# Minibinder variants against a 4Fe-4S ferredoxin-type protein

The target was a 4Fe-4S ferredoxin-type domain-containing protein from Coriobacteriia.

Target sequence: MSRIDGGGIALLLDLDDCIGCFGCEAACRETYRYPYHEDWMKVVRREPFLVDGELRQYHLVAPVLDKCRVCYEADPNPLCVTGCAAQALKIGPLEEIVPQAVGRHCALFTA

Starting binder: GLNILKSILKSDLWKEQKKSKNYNVEIIIEIDKKKGTATLTLTFREIGDPKHEEIKSRKYIVPN

In silico complex, binder last:
Amino acid sequence: MSRIDGGGIALLLDLDDCIGCFGCEAACRETYRYPYHEDWMKVVRREPFLVDGELRQYHLVAPVLDKCRVCYEADPNPLCVTGCAAQALKIGPLEEIVPQAVGRHCALFTA
Amino acid sequence: GLNILKSILKSDLWKEQKKSKNYNVEIIIEIDKKKGTATLTLTFREIGDPKHEEIKSRKYIVPN
């Protein structure tokens, strides 16, 4: 039985907690050893920007979600999640992830 | 909150983009505590594209 019941795979990144340390990217690459020109998980560090005159900065990730779906089916606690020192990254079915995003400064990635 | 995010995920735009199988959806949720609002920015990106270039984007401002 699939761990994903048809709602699709989702990742949640807490944008206040993520420090842009590349831990998730490194863990993914170490797990799968994909070719050097590919990035199945990539940390996207962003420059500061202004919102209504207030300086903001946060970082993002760029998961290749069809790879993440296969990984999650094999192990619901992949190394990108467990290797996140800030505990800012979560993965799971979209229906389980969406409630965790409510009221949070976060990014949700789904397919 | 949650009902608005669910409504976006049920919208015709979301369903049309998901049918292509070629796109990931990125939803960035930014909270404005002073206004009591949340800004949801949806970005559609090609699946497997290492450049992660944006194809289409939509923004919603909703009560938090």
């Amino acid at each position: 039985m699939s761990r994903i019941d048809g709602g699709g795979i989702a990742l949640l990144l807490d944008l206040d907690d993520c420090i842009g340390c590349f831990g998730c990217e490194a863990a993914c690459r170490e797990t799968y050893r994909y070719p050097y020109h590919e990035d199945w998980m990539k940390v996207v560090r962003r420059e500061p920007f202004l919102v209504d005159g207030e300086l903001r900065q946060y970082h993002l990730v760029a998961p290749v979600l069809d790879k993440c779906r296969v990984c999650y089916e094999a192990d619901p606690n992949p190394l990108c999640v467990t290797g996140c020192a800030a505990q800012a990254l979560k993965i799971g079915p979209l229906e389980e992830i969406v409630p965790q995003a409510v009221g949070r400064h976060c990014a949700l990635f789904t397919a | 909150g949650l009902n608005i995010l669910k409504s976006i995920l049920k919208s015709d735009l979301w369903k049309e983009q998901k049918k292509s199988k070629n796109y990931n959806v990125e939803i960035i949720i930014e909270i404005d505590k002073k206004k009591g609002t949340a800004t949801l920015t949806l970005t559609f990106r090609e699946i497997g594209d290492p450049k992660h270039e944006e194809i289409k984007s939509r923004k919603y401002i909703v009560p938090n």

All structures and binding outcomes described here were computed by a predictive model rather than measured.

## 1. G48E/H52F

The first trial made two loop mutations, G48→E/H52→F, where the binder only grazed target V64 and A62, respectively. Predicted binding was essentially unchanged, and the starting design remained the template. In a shifted pose, F52 lay against target R46 and L60 while E48 found no lasting partner, so the added packing brought no evident net gain.

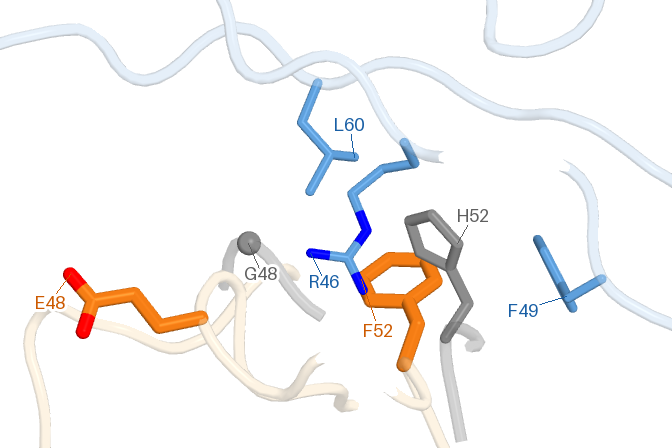
G48→E/H52→F near target R46, F49 and L60, with old side chains gray, new ones orange and target residues blue. The close-ups each come from a single predicted structure, whose polar contacts are dashed; some don't hold up in repeat predictions, and the text doesn't count them.

## 2. K6R/N24Y

K6→R/N24→Y changed a first-helix lysine with no stable target contact and a first-strand asparagine resting on target L65. The variant was predicted to bind more tightly and became the template. The binder shifted, with R6 forming a salt bridge to target E95 and Y24 touching target L65 and A111. Either the charge pair or the broader aromatic surface could have helped.

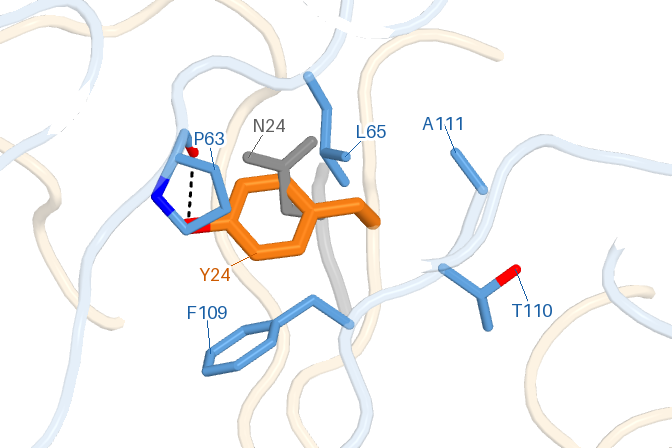
N24→Y beside target P63, L65, F109, T110 and A111.

## 3. G1S/V25L

In G1→S/V25→L, the terminal glycine had no regular partner, whereas V25 shared a backbone hydrogen bond with target T110. The mutations were predicted to strengthen binding and were carried forward. S1 stayed free, L25 packed against target L108 and bonded to its backbone, and the R6 salt bridge disappeared. The binder's strand had slid two residues along the target's, perhaps into a better-fitting register.

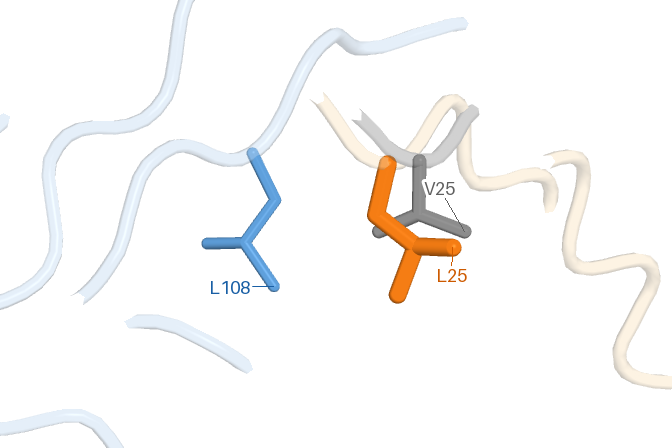
V25→L beside target L108, with the old binder overlaid on the new pose.

## 4. W14S/P50Q

W14→S/P50→Q replaced a second-helix tryptophan lying against target L94 and T110, and a loop proline brushing target R46. This design was predicted to bind far more weakly. Neither new residue held a contact in the shifted pose, although binder R6 met target E95. Loss of the large ring was the likelier cause, but the proline mutation was not tested alone.

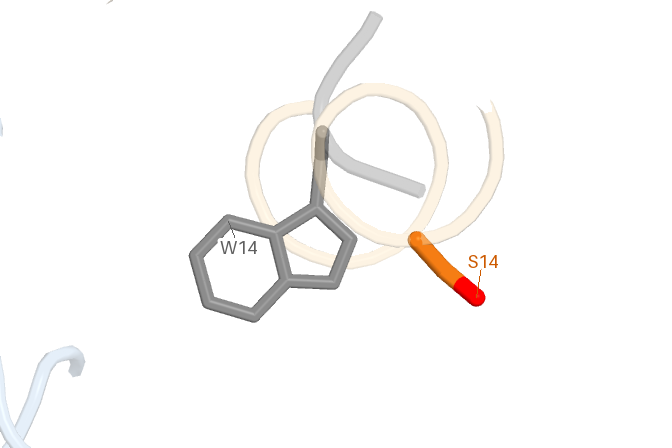
W14→S, with no target residue close enough to be drawn.

## 5. W14F/Q17F

The same tryptophan changed in W14→F/Q17→F, along with a glutamine on its helix that skimmed target L108, F109 and T110. Binding was predicted to stay about level, so the template stood. As the pose adjusted, F14 kept only target T110, F17 made no persistent contact, and binder L2 reached target V102. A smaller aromatic ring seemed adequate at position 14.

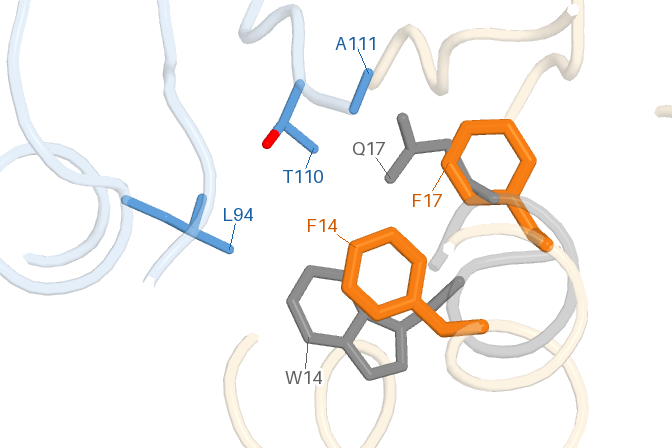
W14→F/Q17→F near target L94, T110 and A111.

## 6. Q17F/K18F

Q17→F/K18→F altered two second-helix residues in marginal contact with the target's end, Q17 near L108 to T110 and K18 near T110 and A111. The pair was predicted to impair binding. The binder moved, F17 remained unengaged, and F18 settled on target T110 while binder W14 lost it. The new ring may have displaced a more useful contact.

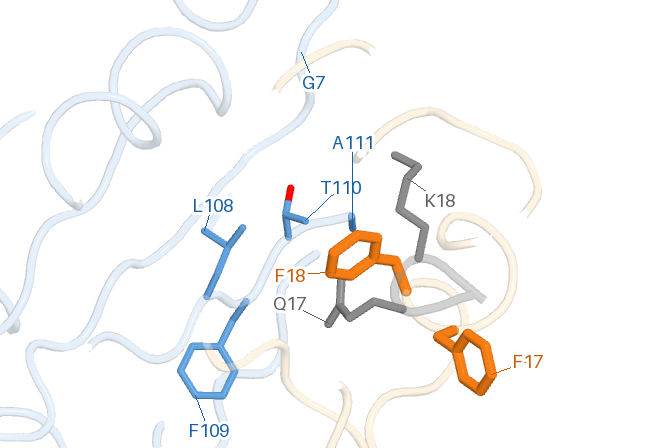
Q17→F/K18→F near target G7 and L108 through A111.

## 7. L5A/I27G

Before L5→A/I27→G, binder L5 sat against L94, E95 and V98 on a target helix. I27 touched target C106 and L108 and paired with the C106 backbone. Much weaker binding was predicted. A5 lost target L94, and G27 had only a backbone bond, now to target L108. Removing hydrophobic bulk at both sites probably outweighed new contacts from binder L9 and W14 to target G7 and A111.

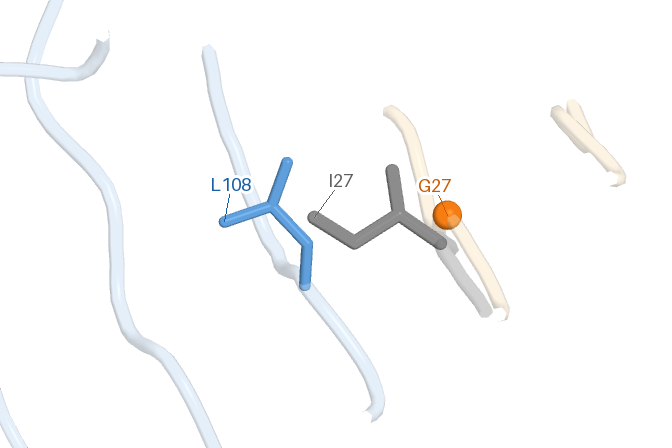
I27→G beside target L108, with the old binder overlaid on the new pose.

## 8. E26D/F44L

E26→D/F44→L involved a glutamate that leaned on and hydrogen-bonded to target H105, and a second-strand phenylalanine without a steady target partner. The trial was predicted to improve binding and supplied the next template. D26 preserved both interactions, L44 stayed off the target, and a shift let binder Q17 hydrogen-bond to target T110. The shorter acid or repacking within the binder may have improved its seating, but the contacts did not distinguish the two.

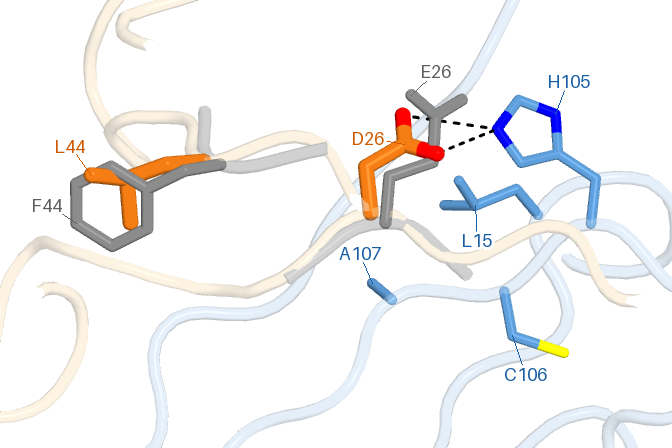
E26→D/F44→L with target L15, H105, C106 and A107.

## 9. I29N/I47F

Two isoleucines changed in I29→N/I47→F. I29 had contacted target V102 and shared a backbone bond with target G103, while loop residue I47 covered target A62 and F109. Binding was predicted to weaken sharply, and the binder could not be placed reliably. A polar residue may have suited the valine's surroundings poorly, or the ring may have crowded the loop, but no trustworthy contacts were available to tell.

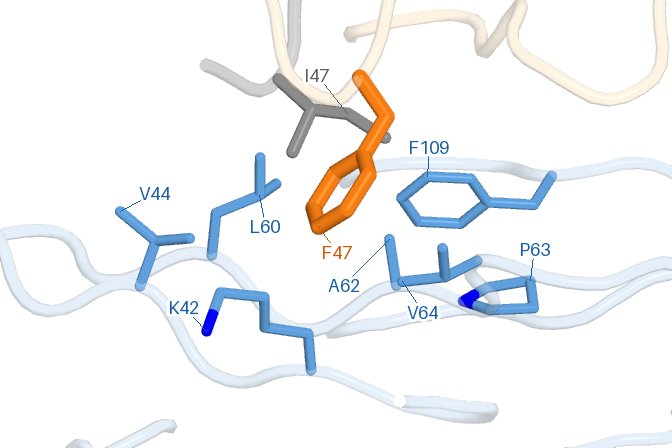
I47→F near target V44, L60, A62 and F109.

## 10. D26F/I28D

D26→F/I28→D replaced two strand residues that both rested on target H105, D26 also through a hydrogen bond. The prediction was for far weaker binding. F26 turned to target L15 and L60, D28 scarcely reached target R104 and H105, and binder Q17 and I47 lost target T110 and F109, respectively. Releasing the histidine from both sides plausibly loosened the strand.

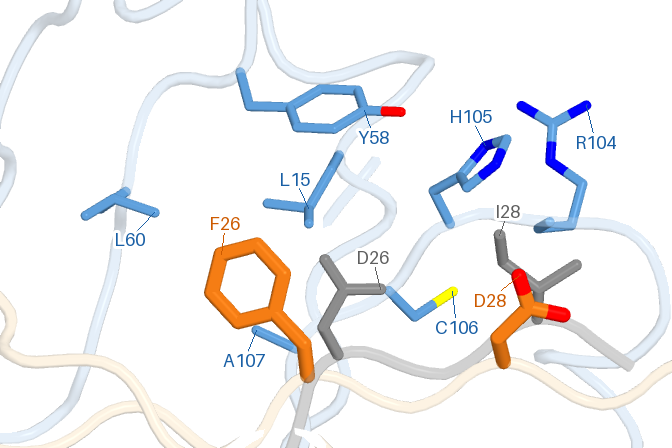
D26→F/I28→D among target L15, L60, R104 and H105.

## 11. Y24K/I29V

Next came Y24→K/I29→V. In the template, Y24 now spread over target L60, A107 and F109, and I29 met target V102 and G103. The variant was predicted to bind more weakly. It adopted a different pose, with K24 on target L65 and V29 touching and backbone-paired with target C106, as in the starting register. One or both larger hydrophobic groups may have helped hold the newer alignment.

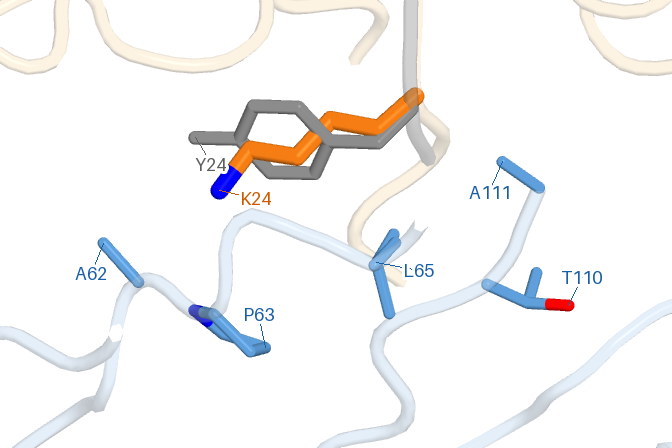
Y24→K near target A62, P63, L65, T110 and A111.

## 12. I27F/I28H

I27→F/I28→H changed adjacent strand residues, the first against target A101 and C106 and the second against target H105. These mutations were predicted to impair binding severely. Yet F27 retained its contacts and backbone bond and added target L12 and L108, while H28 bonded to the target R104 backbone. Binder D49 did lose its bond to target R46, but the contacts did not readily explain so large a penalty.

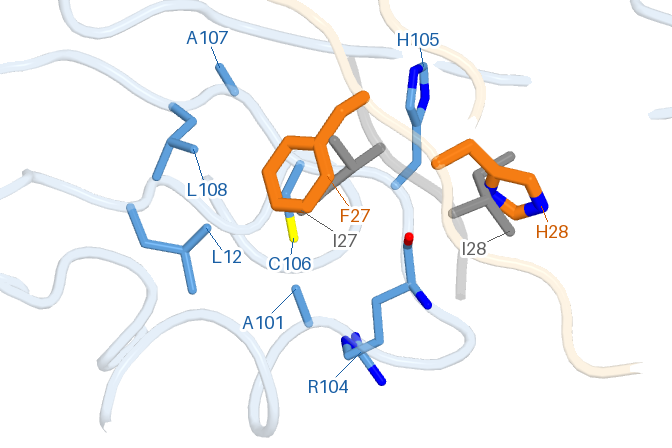
I27→F/I28→H among target L12, A101, R104, H105, C106 and L108.

## 13. L5E/K18Y

L5→E/K18→Y exchanged the leucine on target L94, E95 and V98, and a lysine that now hydrogen-bonded to target T110. Together they were predicted to weaken binding. E5 kept the same neighbours, and Y18 lay against T110 without the bond. A carboxylate beside hydrophobic residues and another acid was probably unfavorable, though the lost bond could also have mattered.

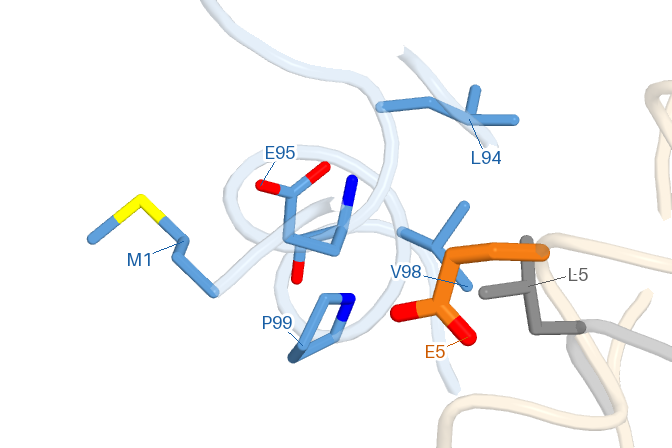
L5→E beside target L94, E95 and V98.

## 14. D26V/I27Y

D26→V/I27→Y altered the middle of the strand, where D26 engaged target H105 and I27 lay on target A101 and C106. The resulting binder was predicted to bind much more weakly. V26 moved to target F109, while Y27 bonded to the target L108 backbone and touched L108 and T110. The register had slipped back, possibly because the histidine bond was gone or the tyrosine fitted poorly in the isoleucine's place.

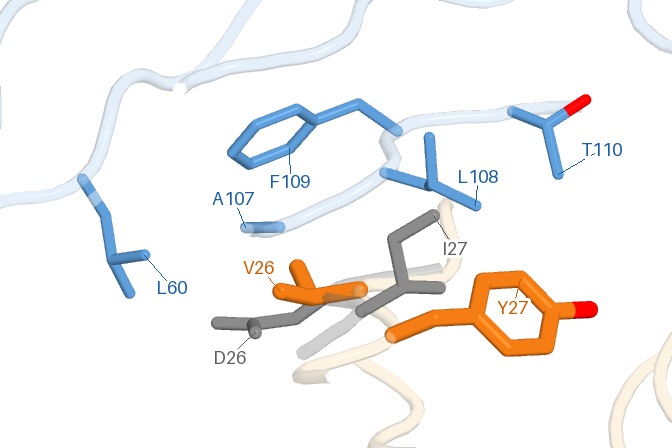
D26→V/I27→Y near target L60, L108, F109 and T110.

## 15. L5F/W14Y

Both residues in L5→F/W14→Y had touched target L94, with L5 also on target E95 and V98 and W14 on target T110. Predicted binding weakened. In a different pose, F5 retained the leucine's partners, but Y14 kept only L94. Extra bulk at position 5 or the hydroxyl at 14 may have changed how the helices sat.

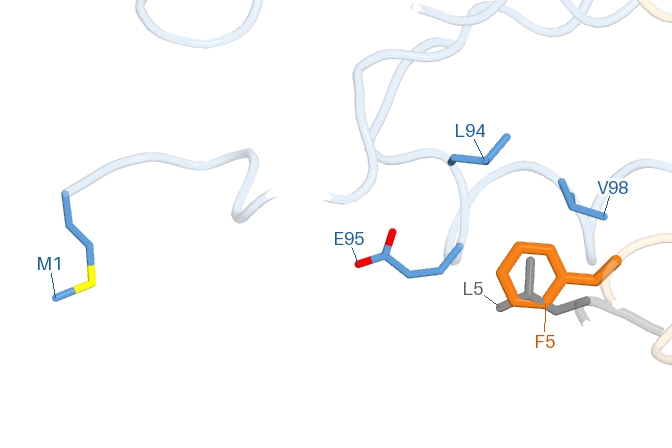
L5→F beside target M1, L94, E95 and V98.

## 16. L5A/L25A

L5→A/L25→A substituted the leucine on target L94, E95 and V98, and the one backbone-paired with target L108. This was predicted to weaken binding greatly. The binder docked differently, with A5 losing target V98 and A25 merely brushing target F109. Alanine can make the same backbone bonds as leucine, so the larger side chains probably helped position the strand for pairing.

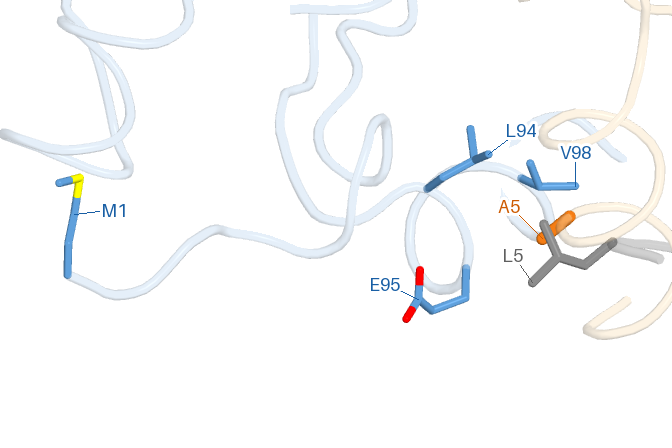
L5→A beside target M1, L94, E95 and V98.

## 17. L9D/I28L

In L9→D/I28→L, the first-helix leucine had nestled against target I4 and L94, and the isoleucine against target H105. The combination was predicted to impair binding. D9 touched target M1 instead, and L28 made only glancing contact with target R104 and H105. Charge at a hydrophobic site, or loss of a strand-favoring β-branched residue, could account for this.

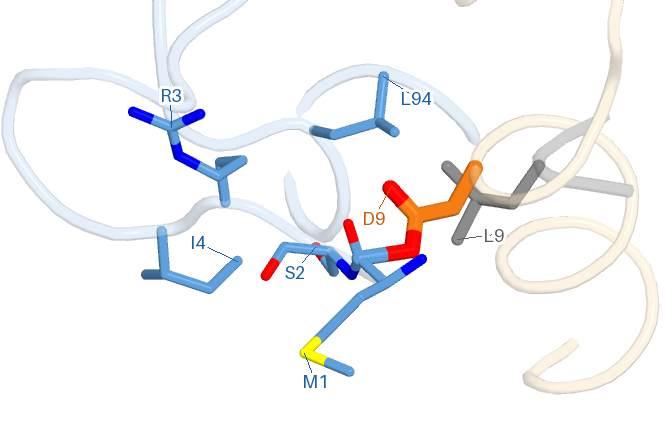
L9→D near target M1 through I4 and L94.

## 18. W14L/Y24I

W14→L/Y24→I put aliphatic side chains where rings had met target L94 and T110, and target L60, A107 and F109, respectively. A large loss of binding strength was predicted. L14 let go of target L94 and I24 of target A107, while binder Q17 and D49 lost their hydrogen bonds to the target. Broad aromatic surfaces seemed to matter at one or both positions.

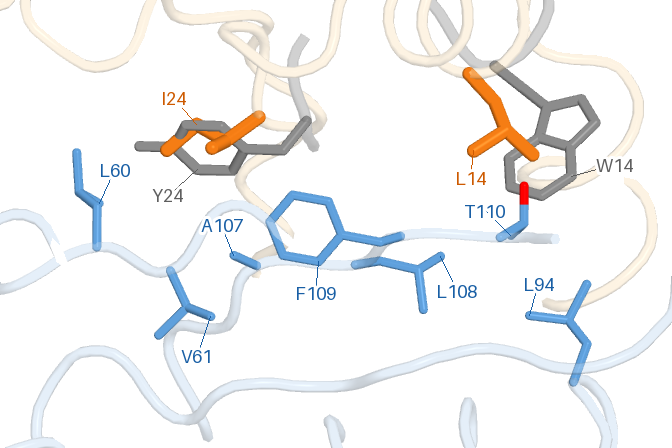
W14→L/Y24→I among target L60, L94, A107, F109 and T110.

## 19. W14F/D26E

W14→F/D26→E changed the tryptophan on target L94 and T110 and the aspartate bonded to target H105. The variant was predicted to bind about as tightly as the template, which was retained. Both replacements preserved those contacts, again suggesting that phenylalanine could serve at 14. Either acid appeared acceptable at 26, a reason not to credit trial 8 to aspartate alone.

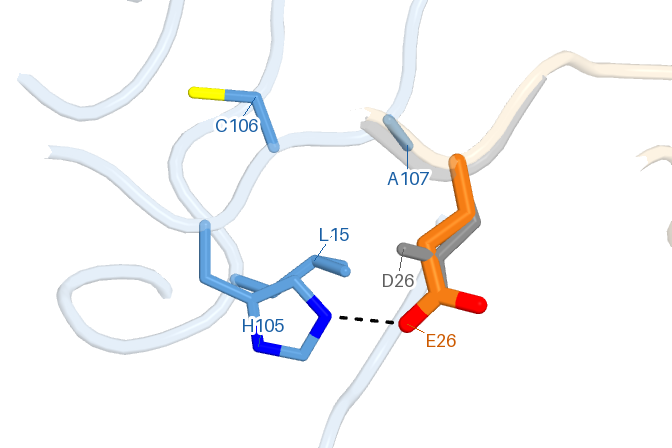
D26→E beside target L15, H105, C106 and A107.

## The best design and what the target favors

The best design came from trial 8. It carried G1→S/K6→R/N24→Y/V25→L/E26→D/F44→L and was predicted to bind far more tightly than the start, with a confidently modelled interface.

Final binder: SLNILRSILKSDLWKEQKKSKNYYLDIIIEIDKKKGTATLTLTLREIGDPKHEEIKSRKYIVPN

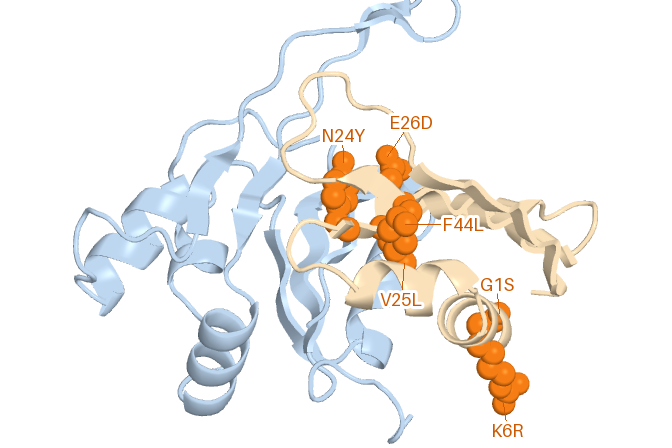
The final complex, with the target pale blue, the binder pale orange and side chains that differ from the start as orange spheres.

The predictions favored a binder strand whose L25, I27 and I29 backbones paired with target L108, C106 and G103. Along it, they preferred an aromatic residue at 24 over target L60, A107 and F109, either acid at 26 to bond with target H105, and isoleucines at 27 to 29.

On the binder's helices, the preference was for leucines at 5 and 9 around target L94, and tryptophan or phenylalanine at 14 toward target L94 and T110. Binder Q17 and K18 added hydrogen bonds to T110, while I8 and I31 covered target V98 and V102. In the binder's loop, I47 lay on target A62 and F109, and D49 and H52 bonded to target R46.

Because mutations came in pairs, each positional preference remained an inference. Taken together, the predictions argued against cutting the hydrophobic anchors down to alanine, glycine or serine, placing acids at 5, 9 or 28, and introducing rings at 5, 18, 26 or 27. They favored side chains that fitted the strand's register and the helices' seating over ones that simply touched more of the target.